The target was a CdiI immunity protein domain-containing protein from Pseudomonas, possibly a single domain of it. The site was a largely helical surface where nonpolar side chains lay beside polar and basic ones, and the binder was a nanobody (VHH). All structures and outcomes were computational predictions, and none was measured.

Target sequence: MKKIYEIVDIKNLLFVFDIENTHDMERERLIAEKNVNDPQQLTELFDTLLKPEFYEYTDTEQESLIGTVHHFLMTNDSFDLVFNRMTTYFGQEVADRPYFMGVLLRCLTKYRNEKKDFGQ

Starting nanobody: DVQLVESGGGLVQPGGSLRLSCAASGFFDQAPTHGWFRQAPGKEREFIGAINSDSGSTYYAISERGRFTISRDNSKNTLYLQMNSLRPEDTAVYYCAATFEELSSGFSAEDFGFWGQGTLVTVSS

Here is the predicted structure of the unmutated complex.
Amino acid sequence: MKKIYEIVDIKNLLFVFDIENTHDMERERLIAEKNVNDPQQLTELFDTLLKPEFYEYTDTEQESLIGTVHHFLMTNDSFDLVFNRMTTYFGQEVADRPYFMGVLLRCLTKYRNEKKDFGQ
Amino acid sequence: DVQLVESGGGLVQPGGSLRLSCAASGFFDQAPTHGWFRQAPGKEREFIGAINSDSGSTYYAISERGRFTISRDNSKNTLYLQMNSLRPEDTAVYYCAATFEELSSGFSAEDFGFWGQGTLVTVSS
């Protein structure tokens, strides 16, 4: 069976950082003060803000999101459909989009593995 | 640009040594498990060994124990395979691979999501 990957699902996951995602000023400040081009600081943002959102997805949706990031990295996608269509609270532009997606892929993989261990 | 590129293959005599390199784009800084596989003509890809970047732990296929050493230079984002005491049956295309899962057992080709194009090693007199 051929799997269909939708790049928009990545954008939807990253909505947690979008300026249209209204929340409180402390969340906005947290996002703005981290350097998203530093893998450790980006990981801290994902752990704090993305991980809870990722856990709201079903197991099948979580697998699909990981597969989607993997697929578009493998095909050398530009990720324009992700980054050009959102305005974020990030304090910097994302300088290296494939690198950003690598950090994301590592984090999502880690979160899913932690959930599986916990669910055992 | 997301790439794994092997080099260092060639012709070597039985009993010889060869060091393979795998140059990786910076993206693979975030891949915790890197490994080497090989594929001889008419055979399936065979696991050689792996290294976990976080723990530094190395894992080797039982059949290759003692002759091959895997290492990684994180500052150059380069994976190495040192092969000693080479035999004609070591003739194969050698592949580097990476996965974003930290693995510690059961190293099959299906566990690795990213692959290089391979480098040919021929062991012949």

Residues were numbered sequentially along each chain, without an antibody numbering scheme. In the starting nanobody's CDR1, F27 rested on target L73 and G102, D29 touched target Y99, and Q30 hydrogen-bonded to that tyrosine. D54 in CDR2 formed a salt bridge with target R106. In CDR3, F100 lay against target G102, L105 and R106, while F114 covered target H70, L73, M74 and L105. Each step mutated the best design so far and was compared with it.

## Step 1: A31Y+P32L

With A31Y+P32L in CDR1, predicted binding was much weaker. Binder A31 had made no steady contact, and P32 had only grazed target R106. The variant could not be placed confidently on the target. Added bulk or loss of the rigid proline may have disturbed the loop, but the contacts offered no explanation. The starting design was retained.

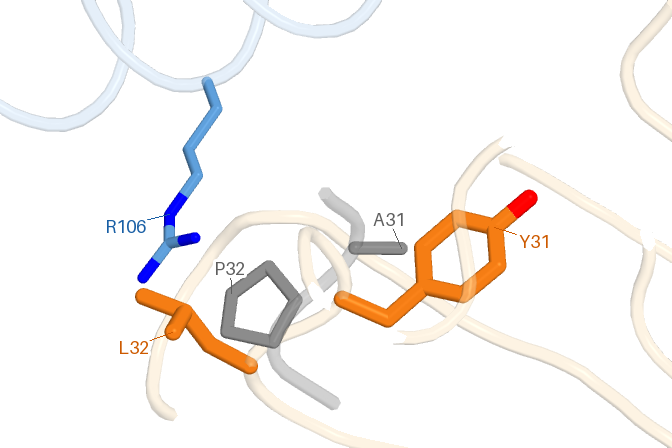
A31Y+P32L near target R106, with old side chains in gray, new ones in orange and target residues in blue. The close-ups each come from a single predicted structure, whose polar contacts are dashed; only those that persist from model to model count as bonds in the text.

## Step 2: D54E

D54E in CDR2 was predicted to strengthen binding and was carried forward. Both acids formed a salt bridge with target R106, but glutamate's extra methylene may have eased the pairing in this design. Elsewhere, binder Q3 gained contact with target M74 and binder F27 with target P98, while a backbone hydrogen bond between binder V2 and target N76 disappeared.

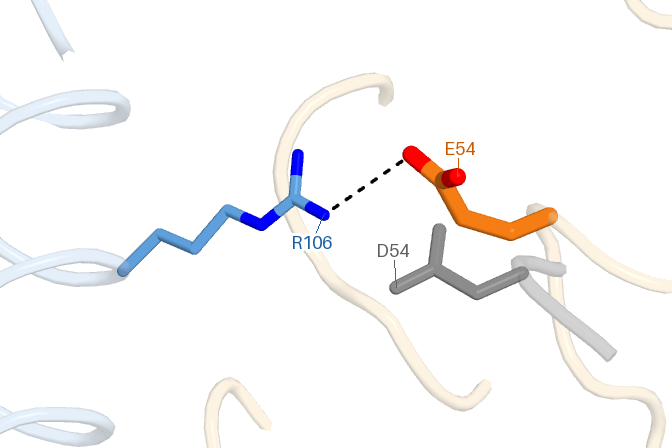
D54E beside target R106.

## Step 3: F27W

F27W in CDR1 came out behind in the prediction and was set aside. Tryptophan met the same target residues as phenylalanine: L73, P98 and Y99. However, binder Q3, F100 and E101 lost their respective contacts with target M74, G102 and T109, suggesting that the larger ring shifted how the nanobody sat.

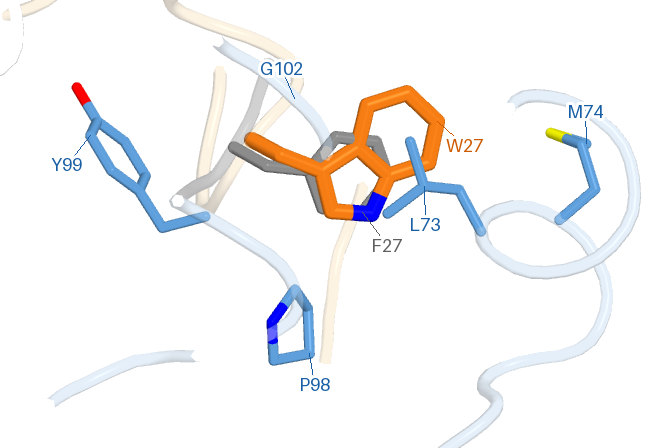
F27W among target L73, M74, P98, Y99 and G102.

## Step 4: E102T+F114T

The CDR3 pair E102T+F114T was predicted to be severely damaging and was dropped. Binder E102 had only brushed target N113, whereas F114 had covered target H70, L73, M74 and L105. No reliable arrangement of the complex emerged. A small, polar threonine probably could not replace the ring on that mostly nonpolar patch, although neither mutation was tested alone.

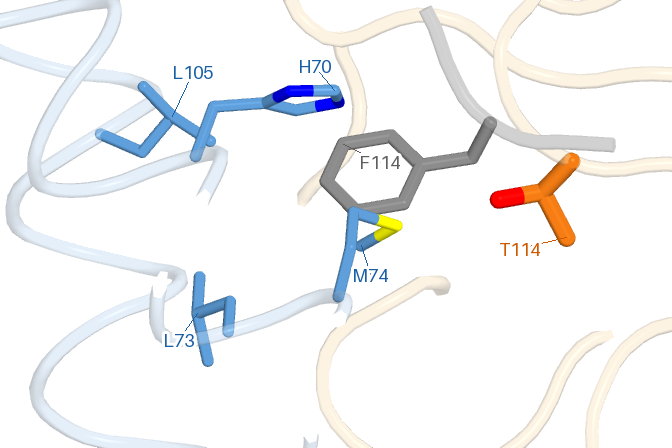
F114T with target H70, L73, M74 and L105.

## Step 5: Q30L+E101L

Q30L+E101L, in CDR1 and CDR3, left predicted binding about the same and was not adopted. Binder L30 still lay against target Y99, G102 and V103, but lacked glutamine's hydrogen bond to Y99 and its contact with R106. Binder E101 had touched target T109 and hydrogen-bonded to N113, whereas L101 had no steady partner. New contacts, from binder F27 to target G102 and binder F100 to target T109, may have offset these and other losses.

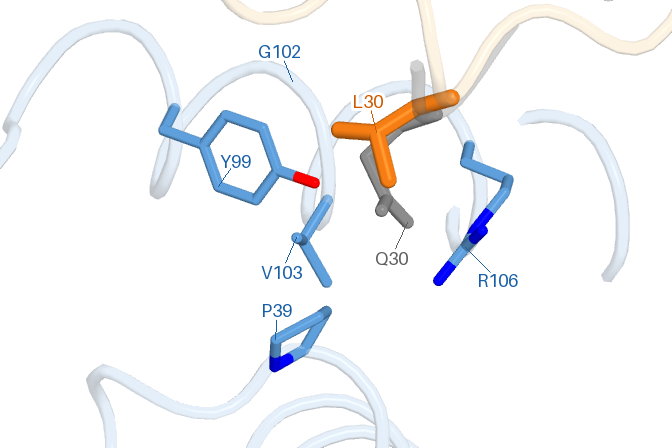
Q30L with target P39, Y99, G102, V103 and R106.

## Step 6: F100W+E102S

The CDR3 variant F100W+E102S was predicted to bind far worse and was discarded. Binder F100 had fitted against target G102, L105 and R106, with binder E102 at the fringe near target N113. The variant's position was too uncertain to assign contacts. Tryptophan may have been too large to sit against this helix, but a contribution from serine could not be excluded.

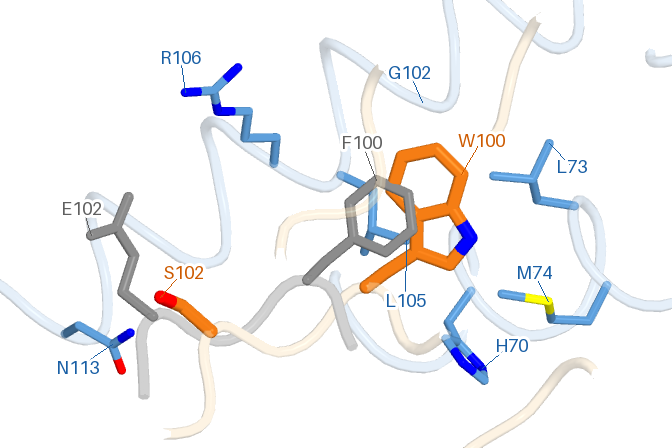
F100W+E102S with target residues including G102, L105, R106 and N113.

## Step 7: G113D

G113D in CDR3 was predicted to weaken binding greatly, so glycine stayed. Binder G113 had made a backbone hydrogen bond to target H70, and the mutant yielded no dependable model of the complex. Aspartate adds charge and restricts the backbone, which the loop may have accommodated poorly in this particular sequence. The contacts did not establish a cause.

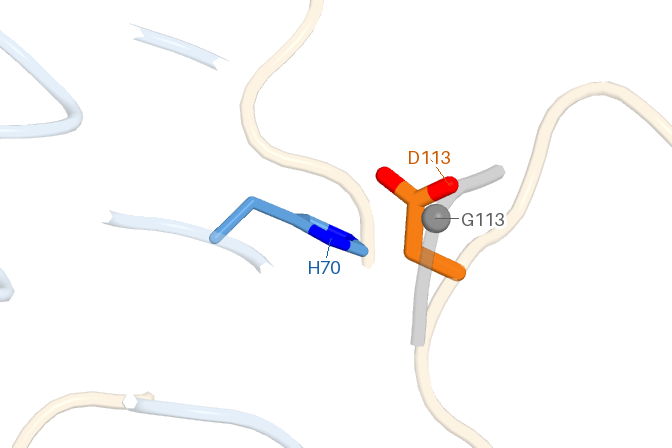
G113D beside target H70.

## Step 8: F27L+F114M

F27L+F114M, in CDR1 and CDR3, came out far behind in the prediction and was not kept. Binder F27 had rested on target L73, P98 and Y99, and binder F114 on the adjoining patch around target L73 and M74. The variant found no convincing placement. Both replacements were hydrophobic, which suggested that ring size or shape mattered at one or both positions.

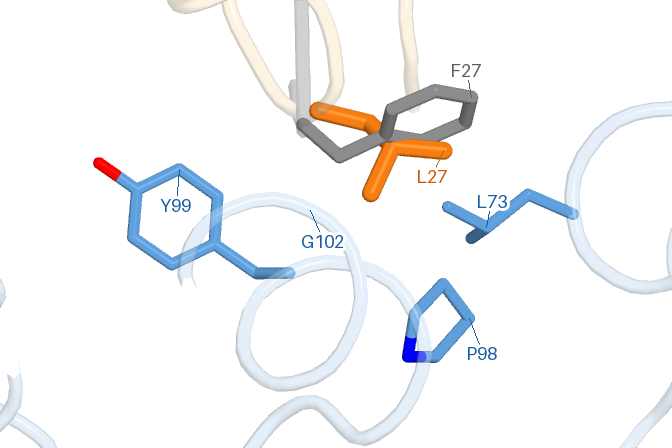
F27L with target L73, P98, Y99 and G102.

## Step 9: F27W+F28L+E102I

With F27W+F28L+E102I, predicted binding was stronger, and this became the best design so far. In CDR1, W27 retained the contacts with target L73, P98 and Y99, while position 28 had no steady partner before or after. In CDR3, I102 settled against target T109 and N113, where glutamate had only skimmed N113. Binder E54 gained a salt bridge to target K110.

The contacts lost in step 3 were lost again. Because F27W alone had been unfavorable, the gain plausibly came from the nonpolar packing of I102 and the added bridge, though an indirect effect of F28L remained possible.

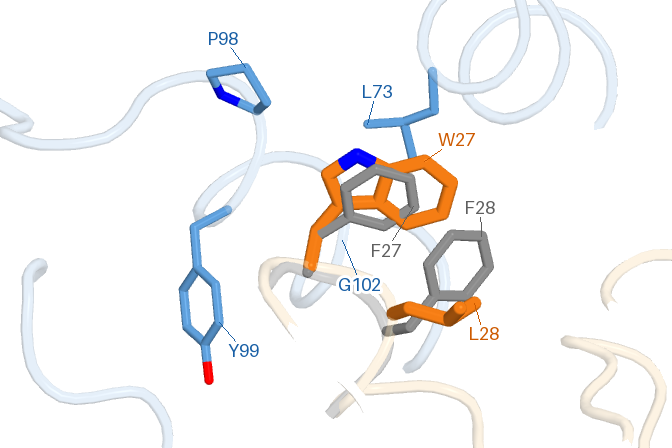
F27W+F28L near target L73, P98, Y99 and G102.

## Step 10: W27F+F100M

W27F+F100M was predicted to be highly damaging and was rejected. Binder F27 had the same target partners as W27. Binder M100 touched target G102 and L105 but lacked phenylalanine's contact with R106. Binder E54 also lost its bridge to target K110, and binder I102 its contact with target N113. Since phenylalanine had served well at position 27 earlier, removal of the ring at position 100 seemed the likelier cause.

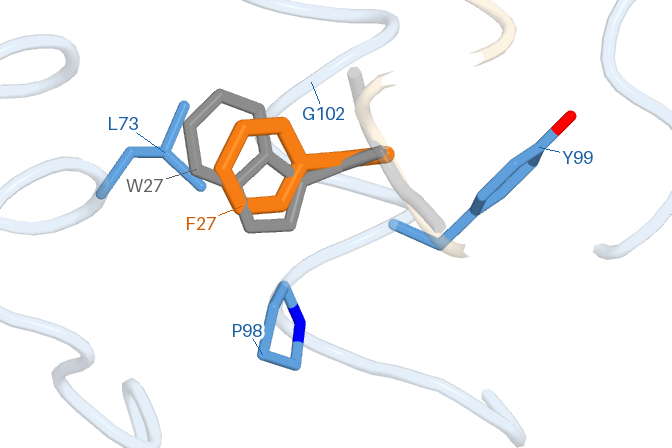
W27F with target L73, P98, Y99 and G102.

## Step 11: I102F+G113D

I102F+G113D in CDR3 came out ahead in the prediction, and both mutations were carried forward. Binder F102 kept isoleucine's contacts with target T109 and N113 and also reached K110, whose long aliphatic stem can support a ring. Binder G113 had no steady contact by this stage, whereas D113 hydrogen-bonded to target H70. Binder F100 added a backbone hydrogen bond to target T109.

G113D alone had been very unfavorable in step 7, so its effect appeared to depend on the surrounding sequence. Its share of the gain, if any, could not be separated from that of I102F.

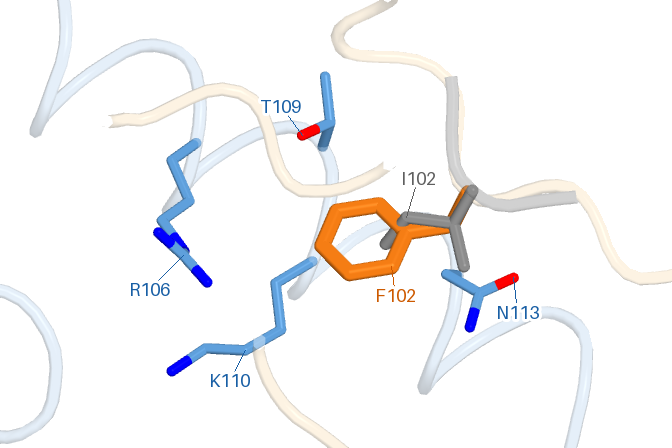
I102F with target R106, T109, K110 and N113.

## Step 12: W27F+Q30L+F102D

The W27F+Q30L+F102D variant was predicted to bind worse and was set aside. Binder position 27 kept its partners, while Q30L removed a hydrogen bond to target Y99. Binder D102 scarcely reached target N113 and left T109 and K110 uncovered. Binder D113 gained packing against target H70, but the E54 salt bridges and the F100 backbone hydrogen bond vanished. Exchanging the ring at binder position 102 for a short, charged group may have loosened this end of the interface.

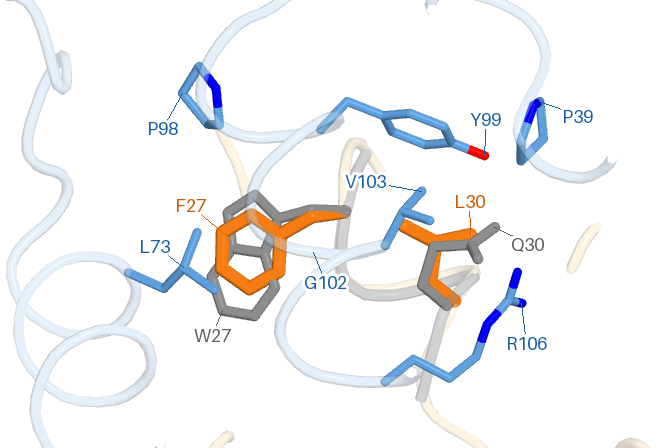
W27F+Q30L with target residues including L73, P98, Y99 and V103.

## Step 13: D29S+E54Y

Predicted binding was weaker with D29S+E54Y, and neither mutation was kept. In CDR1, D29 had lain against target Y99 and hydrogen-bonded to it, whereas the shorter serine hardly reached it. In CDR2, Y54 contacted and hydrogen-bonded to target R106 but, being neutral, could not replace the salt bridges to R106 and K110. Binder P32 gained contact with target R106, while binder W27 lost target Y99. Either mutation could have accounted for the decline.

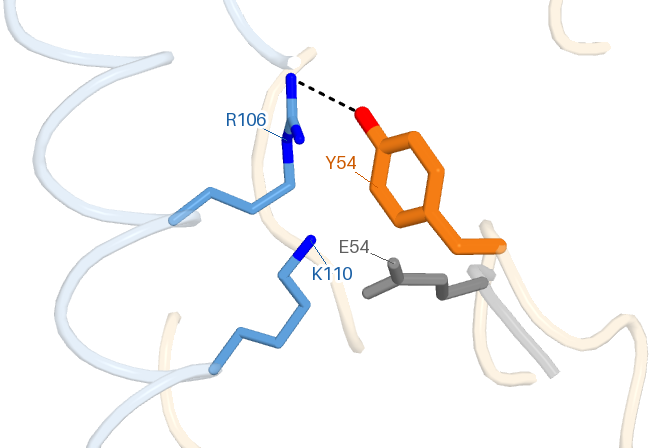
E54Y beside target R106 and K110.

## Step 14: E54D

E54D in CDR2 was predicted to be tolerated, with essentially no change, and glutamate was retained. Aspartate kept the salt bridge to target R106 but lost all contact with K110. This suggested that the K110 bridge added little here, and that glutamate's advantage in step 2 depended on context.

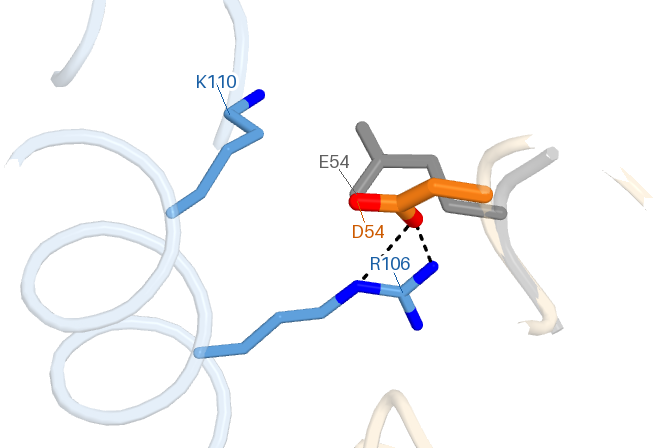
E54D beside target R106 and K110.

## Step 15: Q30L+F102D+F114Y

Q30L+F102D+F114Y was predicted to weaken binding and was not adopted. Binder Y114 preserved the contact with target M74 and added a hydrogen bond to H70. As in step 12, binder L30 lacked the hydrogen bond to target Y99, binder D102 only grazed target N113, and the E54 salt bridges and F100 backbone hydrogen bond were lost. Q30L had been tolerated within the pair in step 5, making F102D the likelier cause, although it was never isolated.

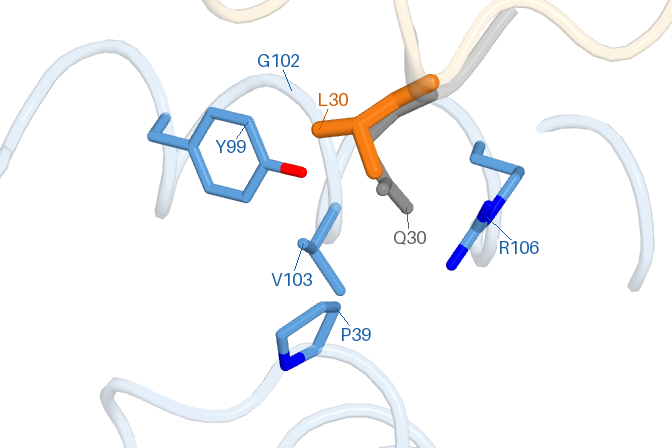
Q30L among target P39, Y99, G102, V103 and R106.

## Final design and target preferences

The best design overall came from step 11 and differed from the start by F27W+F28L+D54E+E102F+G113D. It was predicted to bind far better than the starting nanobody, with moderate confidence in the modelled interface.

Final nanobody: DVQLVESGGGLVQPGGSLRLSCAASGWLDQAPTHGWFRQAPGKEREFIGAINSESGSTYYAISERGRFTISRDNSKNTLYLQMNSLRPEDTAVYYCAATFEFLSSGFSAEDFDFWGQGTLVTVSS

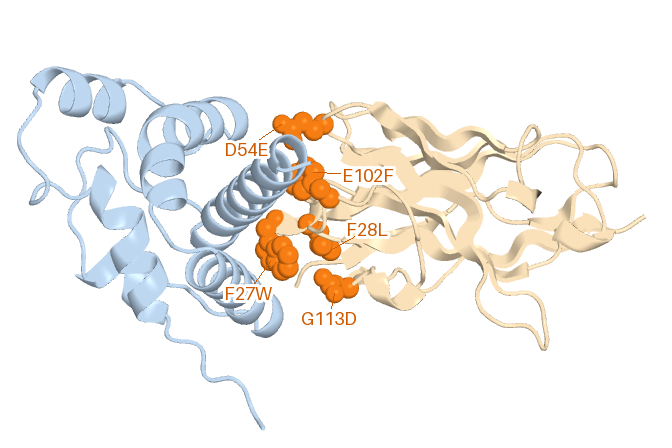
The final complex, with the target in pale blue, the binder in pale orange and side chains that differ from the start as orange spheres.

The predictions favored aromatic side chains across the helical surface: binder position 27 on target L73, P98 and Y99, binder F100 on target L105 and R106, binder F102 on target T109, K110 and N113, and binder F114 on target M74. Isoleucine also served at position 102, while tryptophan at position 27 came out ahead only alongside other mutations.

Around these rings, the predictions favored an acid of either length at binder position 54 facing target R106, which also hydrogen-bonded to binder S53. Binder D29 and Q30 supplied hydrogen bonds to target Y99, although that of Q30 appeared dispensable. Binder D113 suited target H70 only in the later sequence.

The predictions disfavored A31Y+P32L, and variants carrying methionine or tryptophan at binder position 100, a small polar or acidic residue at 102, a nonaromatic residue at 27 or 114, or neutral residues at both 29 and 54. All of these were tested in combinations, so the case against each single mutation remained an inference.